The target was a DUF370 domain-containing protein from Eubacteriales.

Target sequence: MNIYFYKIKIVWVIDLYLHLGGDEIVNIKDIVAIMDIEKTTLSPLTREFLKMAEEEGFIKTIIDGEIPKSFIVAYKNGMQVIYLSPLSVTTLYRRYKKLEMLRRQAIG

Starting nanobody (VHH), numbered sequentially along its chain: QVQLVESGGGLVQAGGSLRLSCAASGFTSYIYNMRWYRQAPGKEREWVAAIMEIIGRTYYADSVKGRFTISRDNAKNTVYLQMNSLKPEDTAVYYCNVRAGSDTSPSQEYWGQGTQVTVSA

Folding the sequences together gives this model.
Amino acid sequence: MNIYFYKIKIVWVIDLYLHLGGDEIVNIKDIVAIMDIEKTTLSPLTREFLKMAEEEGFIKTIIDGEIPKSFIVAYKNGMQVIYLSPLSVTTLYRRYKKLEMLRRQAIG
Amino acid sequence: QVQLVESGGGLVQAGGSLRLSCAASGFTSYIYNMRWYRQAPGKEREWVAAIMEIIGRTYYADSVKGRFTISRDNAKNTVYLQMNSLKPEDTAVYYCNVRAGSDTSPSQEYWGQGTQVTVSA
């Protein structure tokens, strides 16, 4: 029995989660984009995107008593979810990059 | 000239109601969100309620949930704060806050002068 085949099959996929504020976390593998609401909604296209996403029921507001500063586009199990987070893009993106670096090192 | 004018403050007994208005005028840019803050004497200004214009969702501080309602008249660029079941702890100067910007201008934050709400025991 070749033990090398067993080592290949026991490769763990490391799940790393980004905290979006409140009690909400999301797996970093599911994140497509992290966007500043104020800056990106200066564009009518972004405003239309968010309005359509709200009408279609894709938006999840992270409840912690403040108006959102950022939105996160994610795909989970083939379904689009857009999170509205009270955290800044700067905070979220810095944390995301650290987690992504750790994931790449572990898979490496 | 960009202006925010609050109105509707006054003196009311505990358990009573007031409706605050904030009229926004002179804006040539997109208004992102409209918010209410309050500041009691000797305390930090605190957020009370907000409405996100793009999607129409409303947000409330825990201390006012179920008692206060924010709404907007889309035709008048006016935001309202309906305050029910008022308590002495709600006594404060209430401020309207607006963020507005455009494709060609950086967004800016605007504050009204405030309206006094006094709730007697």
């Amino acid at each position: 029995m070749n033990i090398y085949f067993y080592k290949i099959k026991i490769v763990w996929v490391i799940d790393l989660y980004l905290h979006l504020g409140g009690d909400e976390i999301v797996n970093i593998k599911d994140i497509v984009a992290i966007m500043d609401i104020e800056k990106t909604t200066l564009s009518p296209l972004t405003r239309e995107f968010l309005k359509m996403a709200e009408e279609e029921g894709f938006i999840k507001t992270i409840i912690d008593g403040e108006i959102p500063k950022s939105f996160i586009v994610a795909y989970k199990n083939g379904m689009q979810v857009i999170y509205l987070s009270p955290l800044s893009v700067t905070t979220l993106y810095r944390r995301y990059k650290k987690l992504e670096m750790l994931r790449r090192q572990a898979i490496g | 000239q960009v202006q925010l004018v609050e109105s509707g403050g006054g003196l009311v007994q505990a358990g009573g109601s007031l409706r605050l208005s904030c009229a926004a005028s002179g804006f040539t840019s997109y208004i992102y969100n409209m918010r209410w803050y309050r500041q009691a004497p000797g305390k930090e200004r605190e957020w009370v309620a907000a409405i996100m214009e793009i999607i129409g969702r409303t947000y409330y501080a825990d201390s006012v949930k179920g008692r206060f309602t924010i709404s907007r008249d889309n035709a008048k660029n006016t935001v309202y704060l309906q305050m029910n079941s008022l308590k002495p702890e709600d006594t404060a100067v209430y401020y309207c806050n607006v963020r507005a910007g455009s494709d060609t201008s950086p967004s800016q934050e605007y504050w009204g002068q405030g309206t006094q709400v006094t709730v007697s025991a």

All structures and effects described here were predicted by computation, and none was measured experimentally.

## Variant 1: positions 55 and 101

The binder received valine in place of both Ile55 in CDR2 and Gly101 in CDR3. Ile55 had packed against the target's Leu50, Glu54 and Ile59, while Gly101 grazed its Leu42. In this variant, the predicted hold on the target was far weaker than in the parent, the best design so far. No reliable binding arrangement emerged, so neither substitution could be singled out.

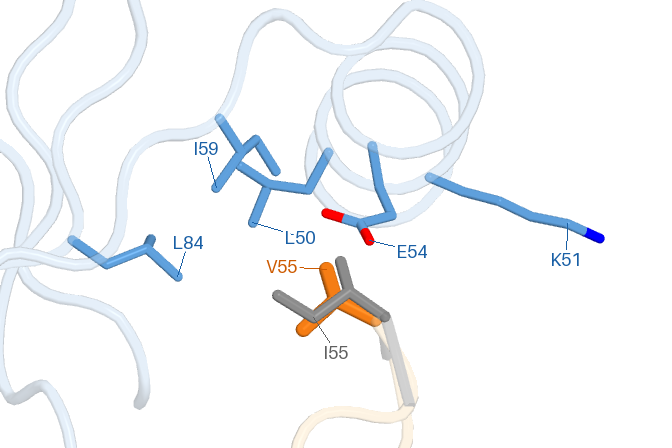
Valine in place of Ile55, with the old side chain gray, the new one orange, and target residues, including Leu50, Glu54 and Ile59, blue. Only one of the repeated predictions is pictured each time, with dashes for its possible hydrogen bonds; a bond that most other predictions lack is treated as absent in the text.

## Variant 2: positions 29 and 105

Threonine went in place of both Ser29 in CDR1, which had no lasting target contact, and Ser105 in CDR3, which brushed the target's Leu42. Against the parent, the pair was predicted to make a better binder, and it was kept. Neither threonine held a contact, so the benefit was probably indirect. Among other shifts, the binder's Asn33 gained a hydrogen bond to the target's Glu38.

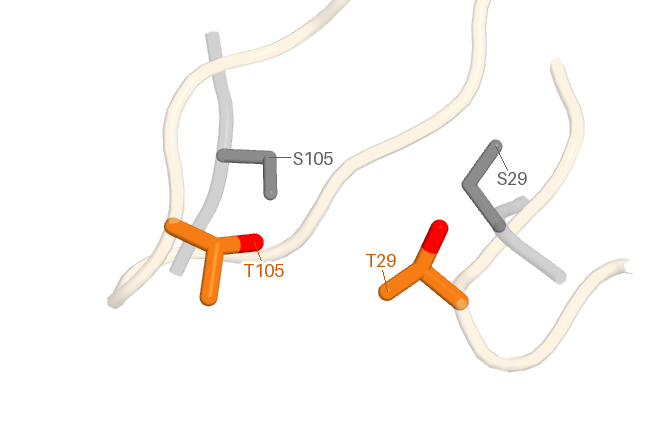
Threonine in place of Ser29 and Ser105, with no target residue near enough to draw.

## Variant 3: position 32

Histidine went in place of Tyr32, a CDR1 residue lying against Glu38 and Leu42 on a target helix. Carrying it, the binder formed a stronger modelled interaction and became the new parent. His32 touched the same two residues, and its smaller, polar ring may have sat more comfortably beside the acidic Glu38. Elsewhere, the binder's Lys65 gained a salt bridge to the target's Asp64, while its Asn33 lost the new hydrogen bond.

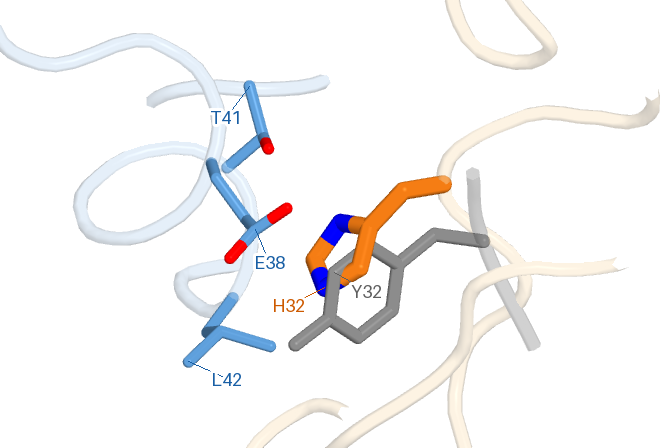
Histidine in place of Tyr32, beside the target's Glu38, Thr41 and Leu42.

## Variant 4: positions 52 and 108

This variant had isoleucine in place of Met52 in CDR2 and threonine in place of Gln108 in CDR3. Met52 had packed against the target's Ile37, and Gln108 made no regular contact. The substitutions greatly weakened predicted binding. Ile52 reached the target's Ile67 and Pro68 instead, while the binder's Tyr59 lost the target's Glu66 and Ile67. In this setting, the branched side chain may have competed with Tyr59 for that loop.

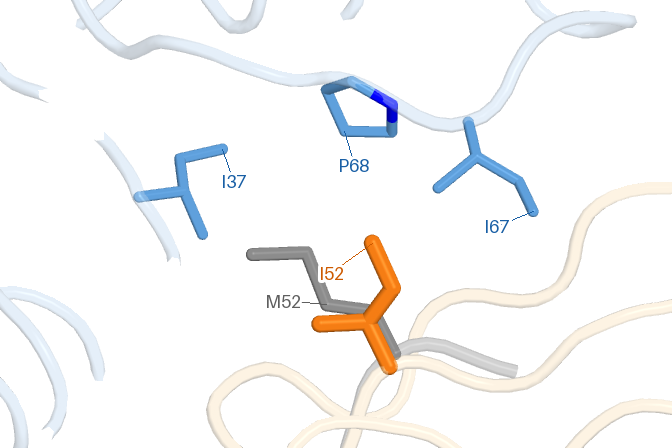
Isoleucine in place of Met52, with the target's Ile37, Ile67 and Pro68.

## Variant 5: positions 53 and 58

The binder's CDR2 took aspartate in place of Glu53 and isoleucine in place of Thr58, neither of which had consistently touched the target. The variant's computed hold was much weaker. The new residues made no contact either, but the binder's Arg57 lost its packing and backbone hydrogen bond with the target's Ile59. The pair may have altered the shape of CDR2.

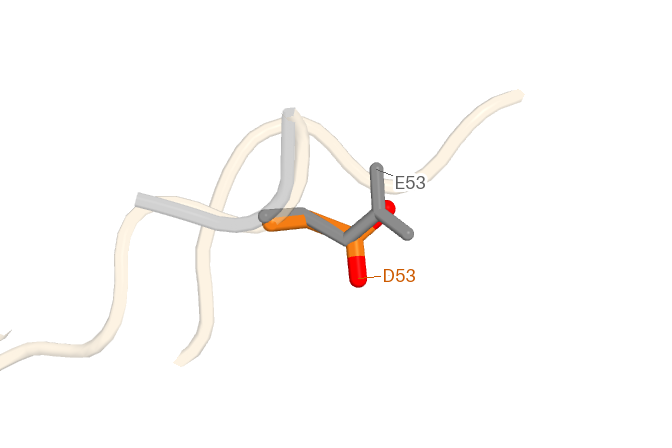
Aspartate in place of Glu53, with no target residue close enough to show.

## Variant 6: positions 59 and 102

Proline went in place of Tyr59 in CDR2, and glycine in place of Ser102 in CDR3. Tyr59 had covered the target's Thr61, Glu66, Ile67 and Pro68, whereas Ser102 only skimmed its Leu42. Against the parent, this was predicted to be a far poorer binder. It had no dependable placement on the target. Proline removed a broad aromatic surface and a backbone hydrogen bond donor, either of which could have mattered.

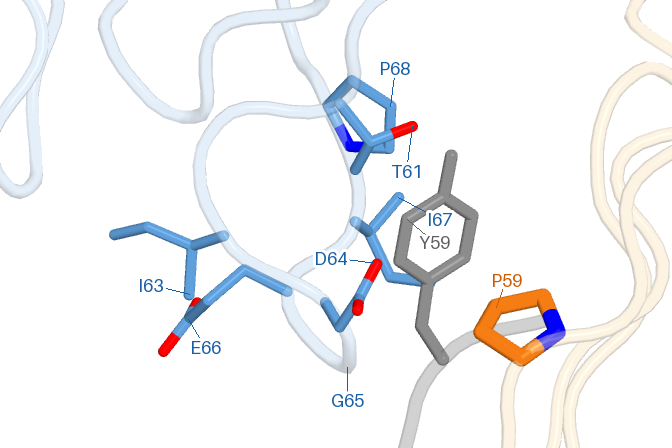
Proline in place of Tyr59, near the target's Thr61 and Ile63 through Pro68.

## Variant 7: positions 59 and 99

Histidine went in place of both Tyr59, with its broad contact on the target's loop, and Arg99, which formed a salt bridge from CDR3 to the target's Glu38. Carrying both, the binder made a weaker predicted interaction than the parent. His59 touched only Pro68 and the Glu66 backbone of the target, and His99 hydrogen-bonded to Glu38. The binder's Arg35 picked up a salt bridge to Glu38, but this apparently did not offset the smaller ring and lost arginine.

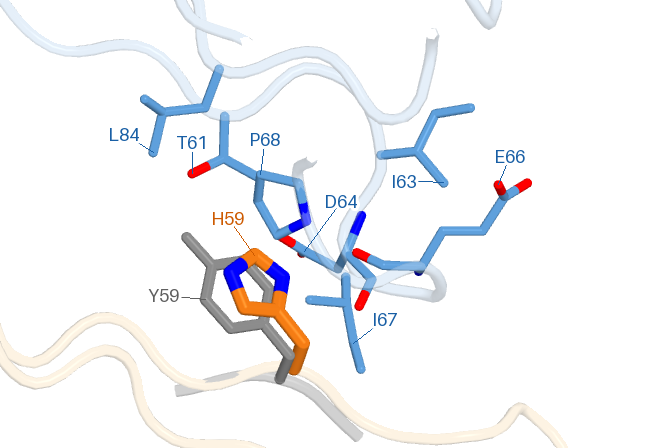
Histidine in place of Tyr59, with target residues including Thr61, Glu66, Ile67 and Pro68.

## Variant 8: positions 33 and 107

The binder received valine in place of Asn33 in CDR1 and arginine in place of Ser107 in CDR3. Asn33 had rested on the target's Ile67, and Ser107 lightly touched its Glu38. These substitutions sharply weakened modelled binding. Arg107 formed a salt bridge with Glu38, but Val33 scarcely reached Ile67, and the binder's Tyr59 lost the target's Glu66 and Ile67. The added charge pair may have been outweighed by poorer packing.

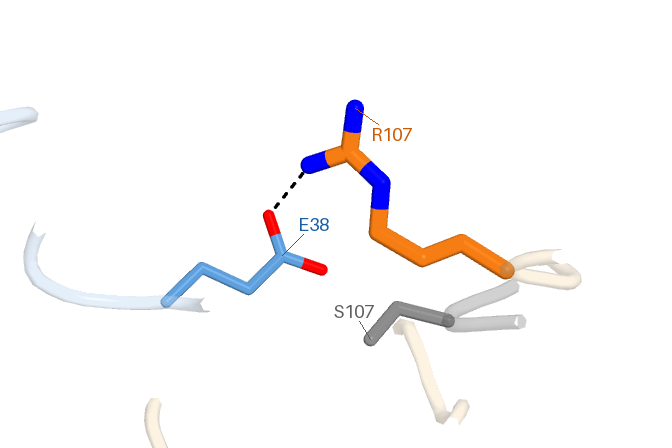
Arginine in place of Ser107, beside the target's Glu38.

## Variant 9: positions 55 and 101

This variant had histidine in place of Ile55, which lay against the target's Leu50, Glu54 and Ile59, and phenylalanine in place of Gly101, at the edge of its Leu42. The predicted hold was far weaker. No trustworthy complex emerged to explain why. As in variant 1, the binder had lost a glycine whose small size or flexibility CDR3 may have needed.

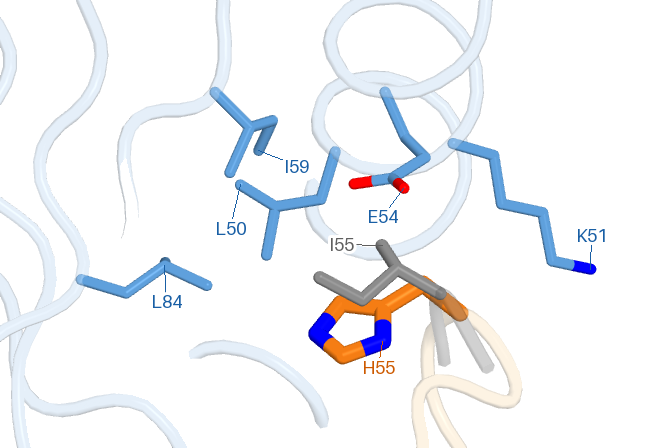
Histidine in place of Ile55, with target residues including Leu50, Glu54 and Ile59.

## Variant 10: positions 29 and 32

The binder's CDR1 took glycine in place of Thr29, which had no stable contact, and isoleucine in place of His32, which touched the target's Glu38 and Leu42. The pair was predicted to leave the binder about as good as before, and the parent was retained. Ile32 packed against the same two residues, suggesting that a ring was not essential there.

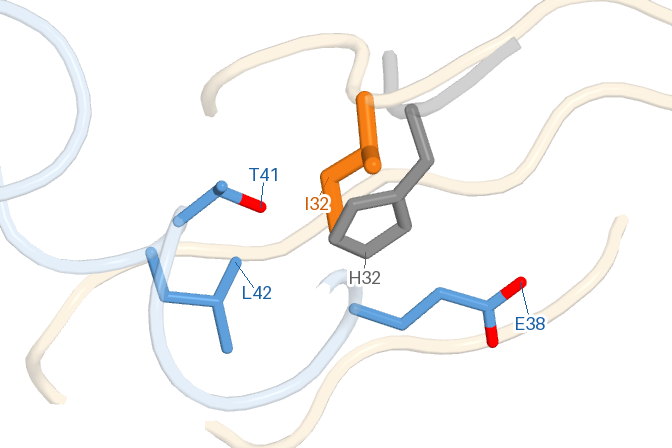
Isoleucine in place of His32, near the target's Glu38, Thr41 and Leu42.

## Variant 11: positions 54 and 57

In CDR2, tyrosine went in place of Ile54, which touched the target's Arg47 and Lys51, and histidine in place of Arg57. That arginine had formed a salt bridge with the target's Glu54 and hydrogen bonds with its Thr61 and Ile59 backbone. Carrying these substitutions, the binder had a weaker computed interaction. Tyr54 spread across the target's Ile37, Thr41, Arg47 and Leu50, but His57 kept only Glu54. Losing a long, charged side chain may have cost more than the tyrosine added.

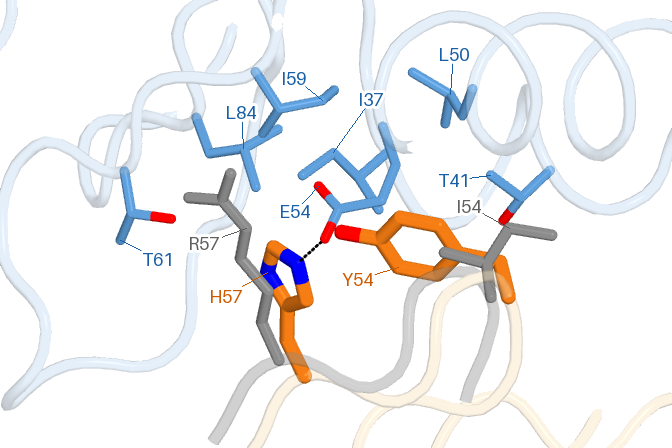
Tyrosine in place of Ile54 and histidine in place of Arg57, with target residues including Ile37, Thr41, Leu50 and Glu54.

## Variant 12: positions 57 and 59

The binder received tryptophan in place of Arg57 and histidine in place of Tyr59, which had respectively bonded to the target's Glu54, Ile59 and Thr61 and covered its Thr61 and Glu66 through Pro68. The substitutions greatly weakened predicted binding. Trp57 occupied the target's Thr61, Ile67 and Pro68, while His59 moved to its Ile63 and Gly65. Tryptophan's packing seemed a poor exchange for the arginine's polar bonds and the tyrosine's fit.

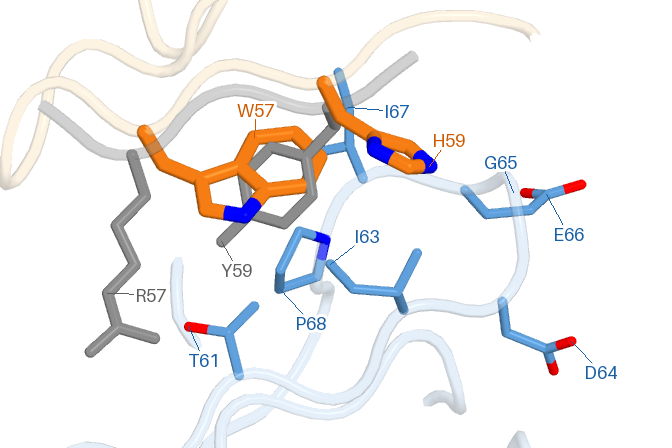
Tryptophan in place of Arg57 and histidine in place of Tyr59, near the target's Thr61 and Ile63 through Pro68.

## Variant 13: positions 99 and 102

The binder's CDR3 took histidine in place of Arg99, the partner of the target's Glu38, and tyrosine in place of Ser102, which grazed its Leu42. The modelled hold was far weaker, and no convincing arrangement was found. Histidine is shorter than arginine and mostly uncharged, a possible liability here and in variant 7, although the bulky tyrosine could also have interfered.

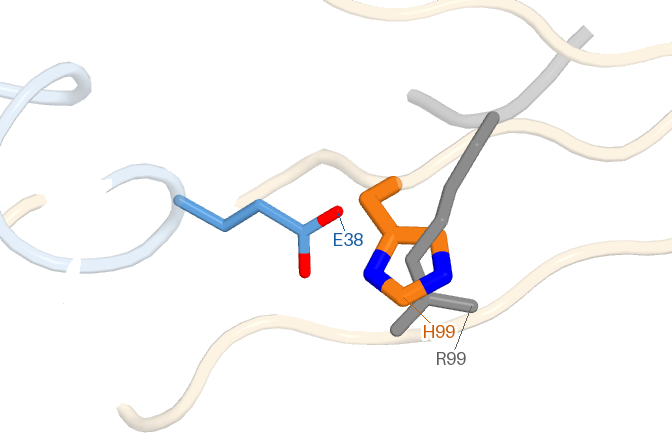
Histidine in place of Arg99, with the target's Glu38.

## Variant 14: positions 33 and 52

Serine went in place of Asn33, which touched the target's Ile67, and isoleucine in place of Met52, which touched its Ile37. Against the parent, the pair was predicted to give a better binder, and it was carried forward. The nanobody shifted on the target. Ser33 made no lasting contact, while the binder's Ile52 and Trp47 packed against Ile67 and its Ile55 reached the target's Pro68. Since Ile52 had also appeared in the much poorer variant 4, the smaller serine may have made room for it.

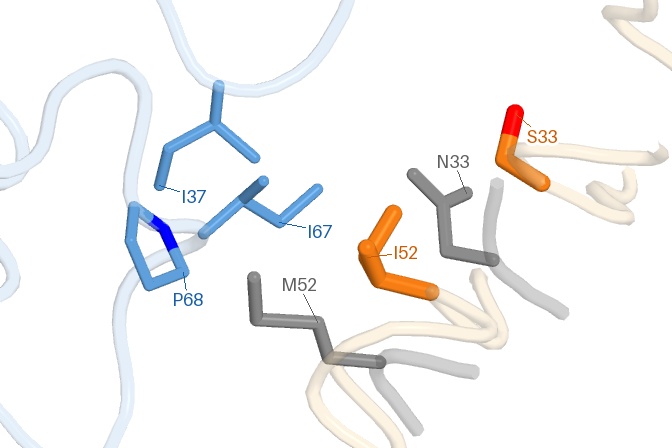
Isoleucine in place of Met52 and serine in place of Asn33, with the target's Ile37, Ile67 and Pro68.

## Variant 15: position 52

Asparagine went in place of Ile52, now resting on the target's Ile67. Carrying this single substitution, the binder made a far weaker predicted interaction. It could no longer be reliably placed. Asparagine is similar in size but polar, so the position probably needed a hydrophobic side chain.

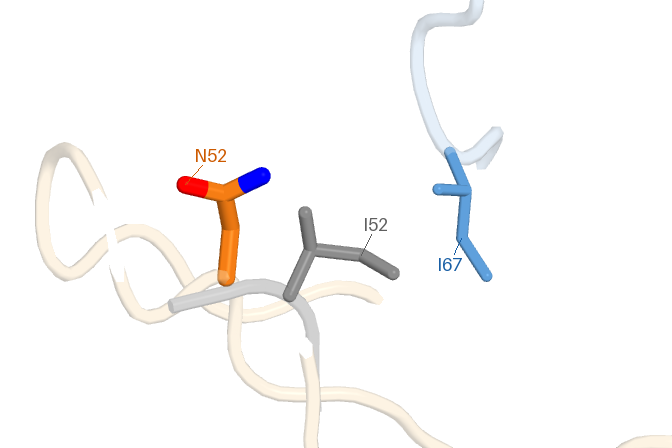
Asparagine in place of Ile52, beside the target's Ile67.

## Variant 16: positions 55 and 57

This variant had valine in place of Ile55 and lysine in place of Arg57. In the shifted parent, these residues respectively packed against the target's Pro68 and formed a salt bridge with its Asp64. The substitutions strengthened predicted binding, and both were kept. The same contacts persisted, so they did not explain the gain. Val55 had also been in variant 1, but with another accompanying substitution and a parent that sat differently on the target.

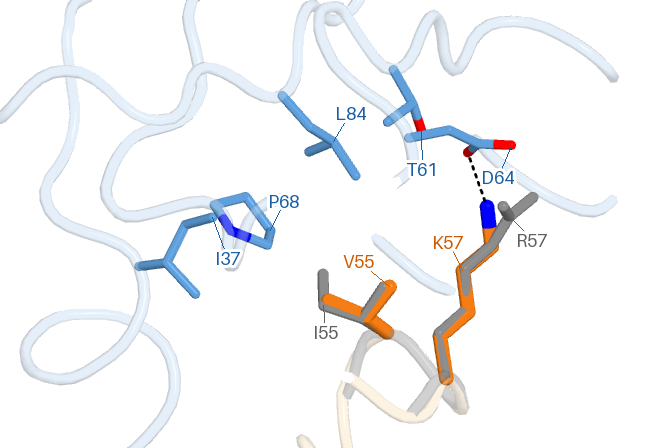
Valine in place of Ile55 and lysine in place of Arg57, with target residues including Asp64 and Pro68.

## Variant 17: positions 101 and 106

The binder's CDR3 took tryptophan in place of Gly101 and methionine in place of Pro106, both of which had only brushed the target's Leu42. The computed hold was much weaker. Trp101 packed against the target's Glu38, Lys39 and Leu42, and Met106 made no steady contact. The binder's Asp103 lost its backbone hydrogen bond to Leu42 and its contact with the target's Ser43. Replacing glycine and proline, which both strongly influence backbone shape, probably distorted the loop.

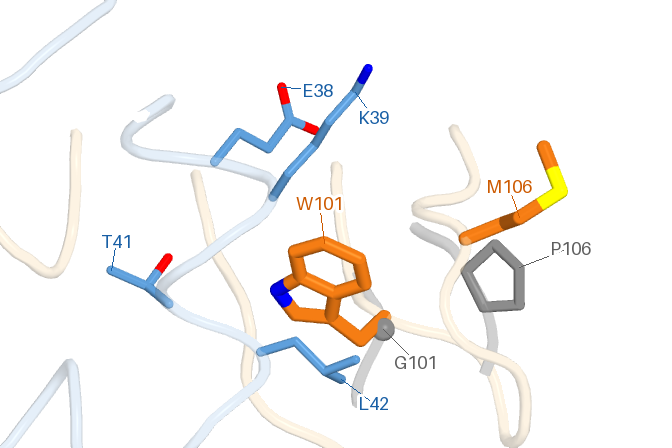
Tryptophan in place of Gly101 and methionine in place of Pro106, near the target's Glu38, Lys39, Thr41 and Leu42.

## Variant 18: positions 32 and 57

Isoleucine went in place of His32, which touched the target's Glu38, and arginine in place of Lys57, which paired with its Asp64. Against the parent, this was predicted to be a poorer binder. Ile32 touched Glu38 and the target's Leu42, but Arg57 held no contact, and the binder's Ser107 lost a hydrogen bond to Glu38. Those lost polar bonds were a plausible cause, although arginine had reached Asp64 in variant 14.

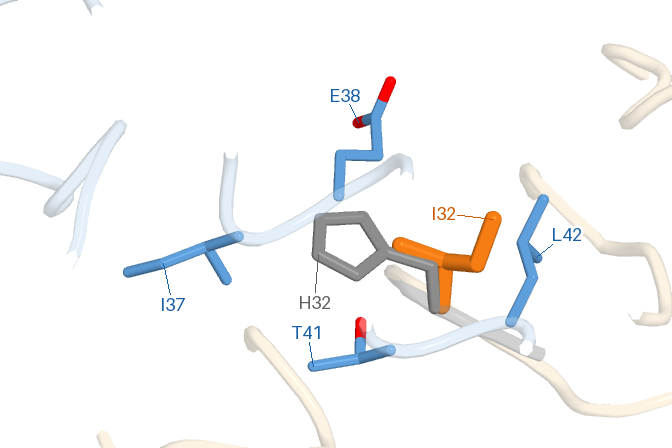
Isoleucine in place of His32, with the target's Ile37, Glu38, Thr41 and Leu42.

## The resulting design

Variant 16 was the best overall, predicted to bind far better than the starting nanobody and with a confidently modelled interface. It carried Thr29, His32, Ser33, Ile52, Val55, Lys57 and Thr105.

Final sequence: QVQLVESGGGLVQAGGSLRLSCAASGFTTYIHSMRWYRQAPGKEREWVAAIIEIVGKTYYADSVKGRFTISRDNAKNTVYLQMNSLKPEDTAVYYCNVRAGSDTTPSQEYWGQGTQVTVSA

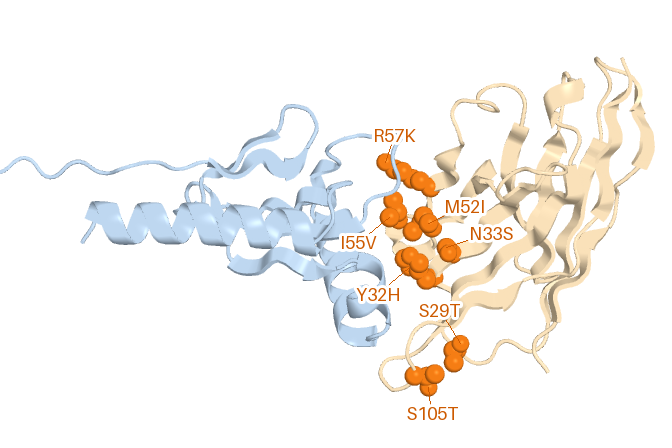
The final complex, with the target pale blue, the binder pale orange and side chains that differ from the start as orange spheres.

On the target's helical surface, the predictions favored surrounding Glu38 with a positive charge, a hydrogen bond donor and a compact packing residue, supplied by the binder's Arg99, Ser107 and His32. The binder's Ile54 lay across the target's Thr41, Arg47 and Leu50, with its Tyr30 also against Arg47. Its Asp103 met the target's Leu42 backbone to backbone.

On the target's loop from Asp64 to Pro68, the predictions favored hydrophobic cover and one positive charge. The binder's Trp47 and Ile52 packed against Ile67, Val55 met Pro68, Tyr59 spanned Gly65 through Pro68, and Lys57 paired with Asp64. The small Ser33 appeared to suit this arrangement.

The clearest thing to avoid was a polar residue such as asparagine at binder position 52. The predictions also disfavored every variant that replaced Tyr59, Arg99 or Gly101, or put a ring at position 57, though each carried a second substitution. Larger side chains that added contacts did not help when established packing and polar bonds were lost.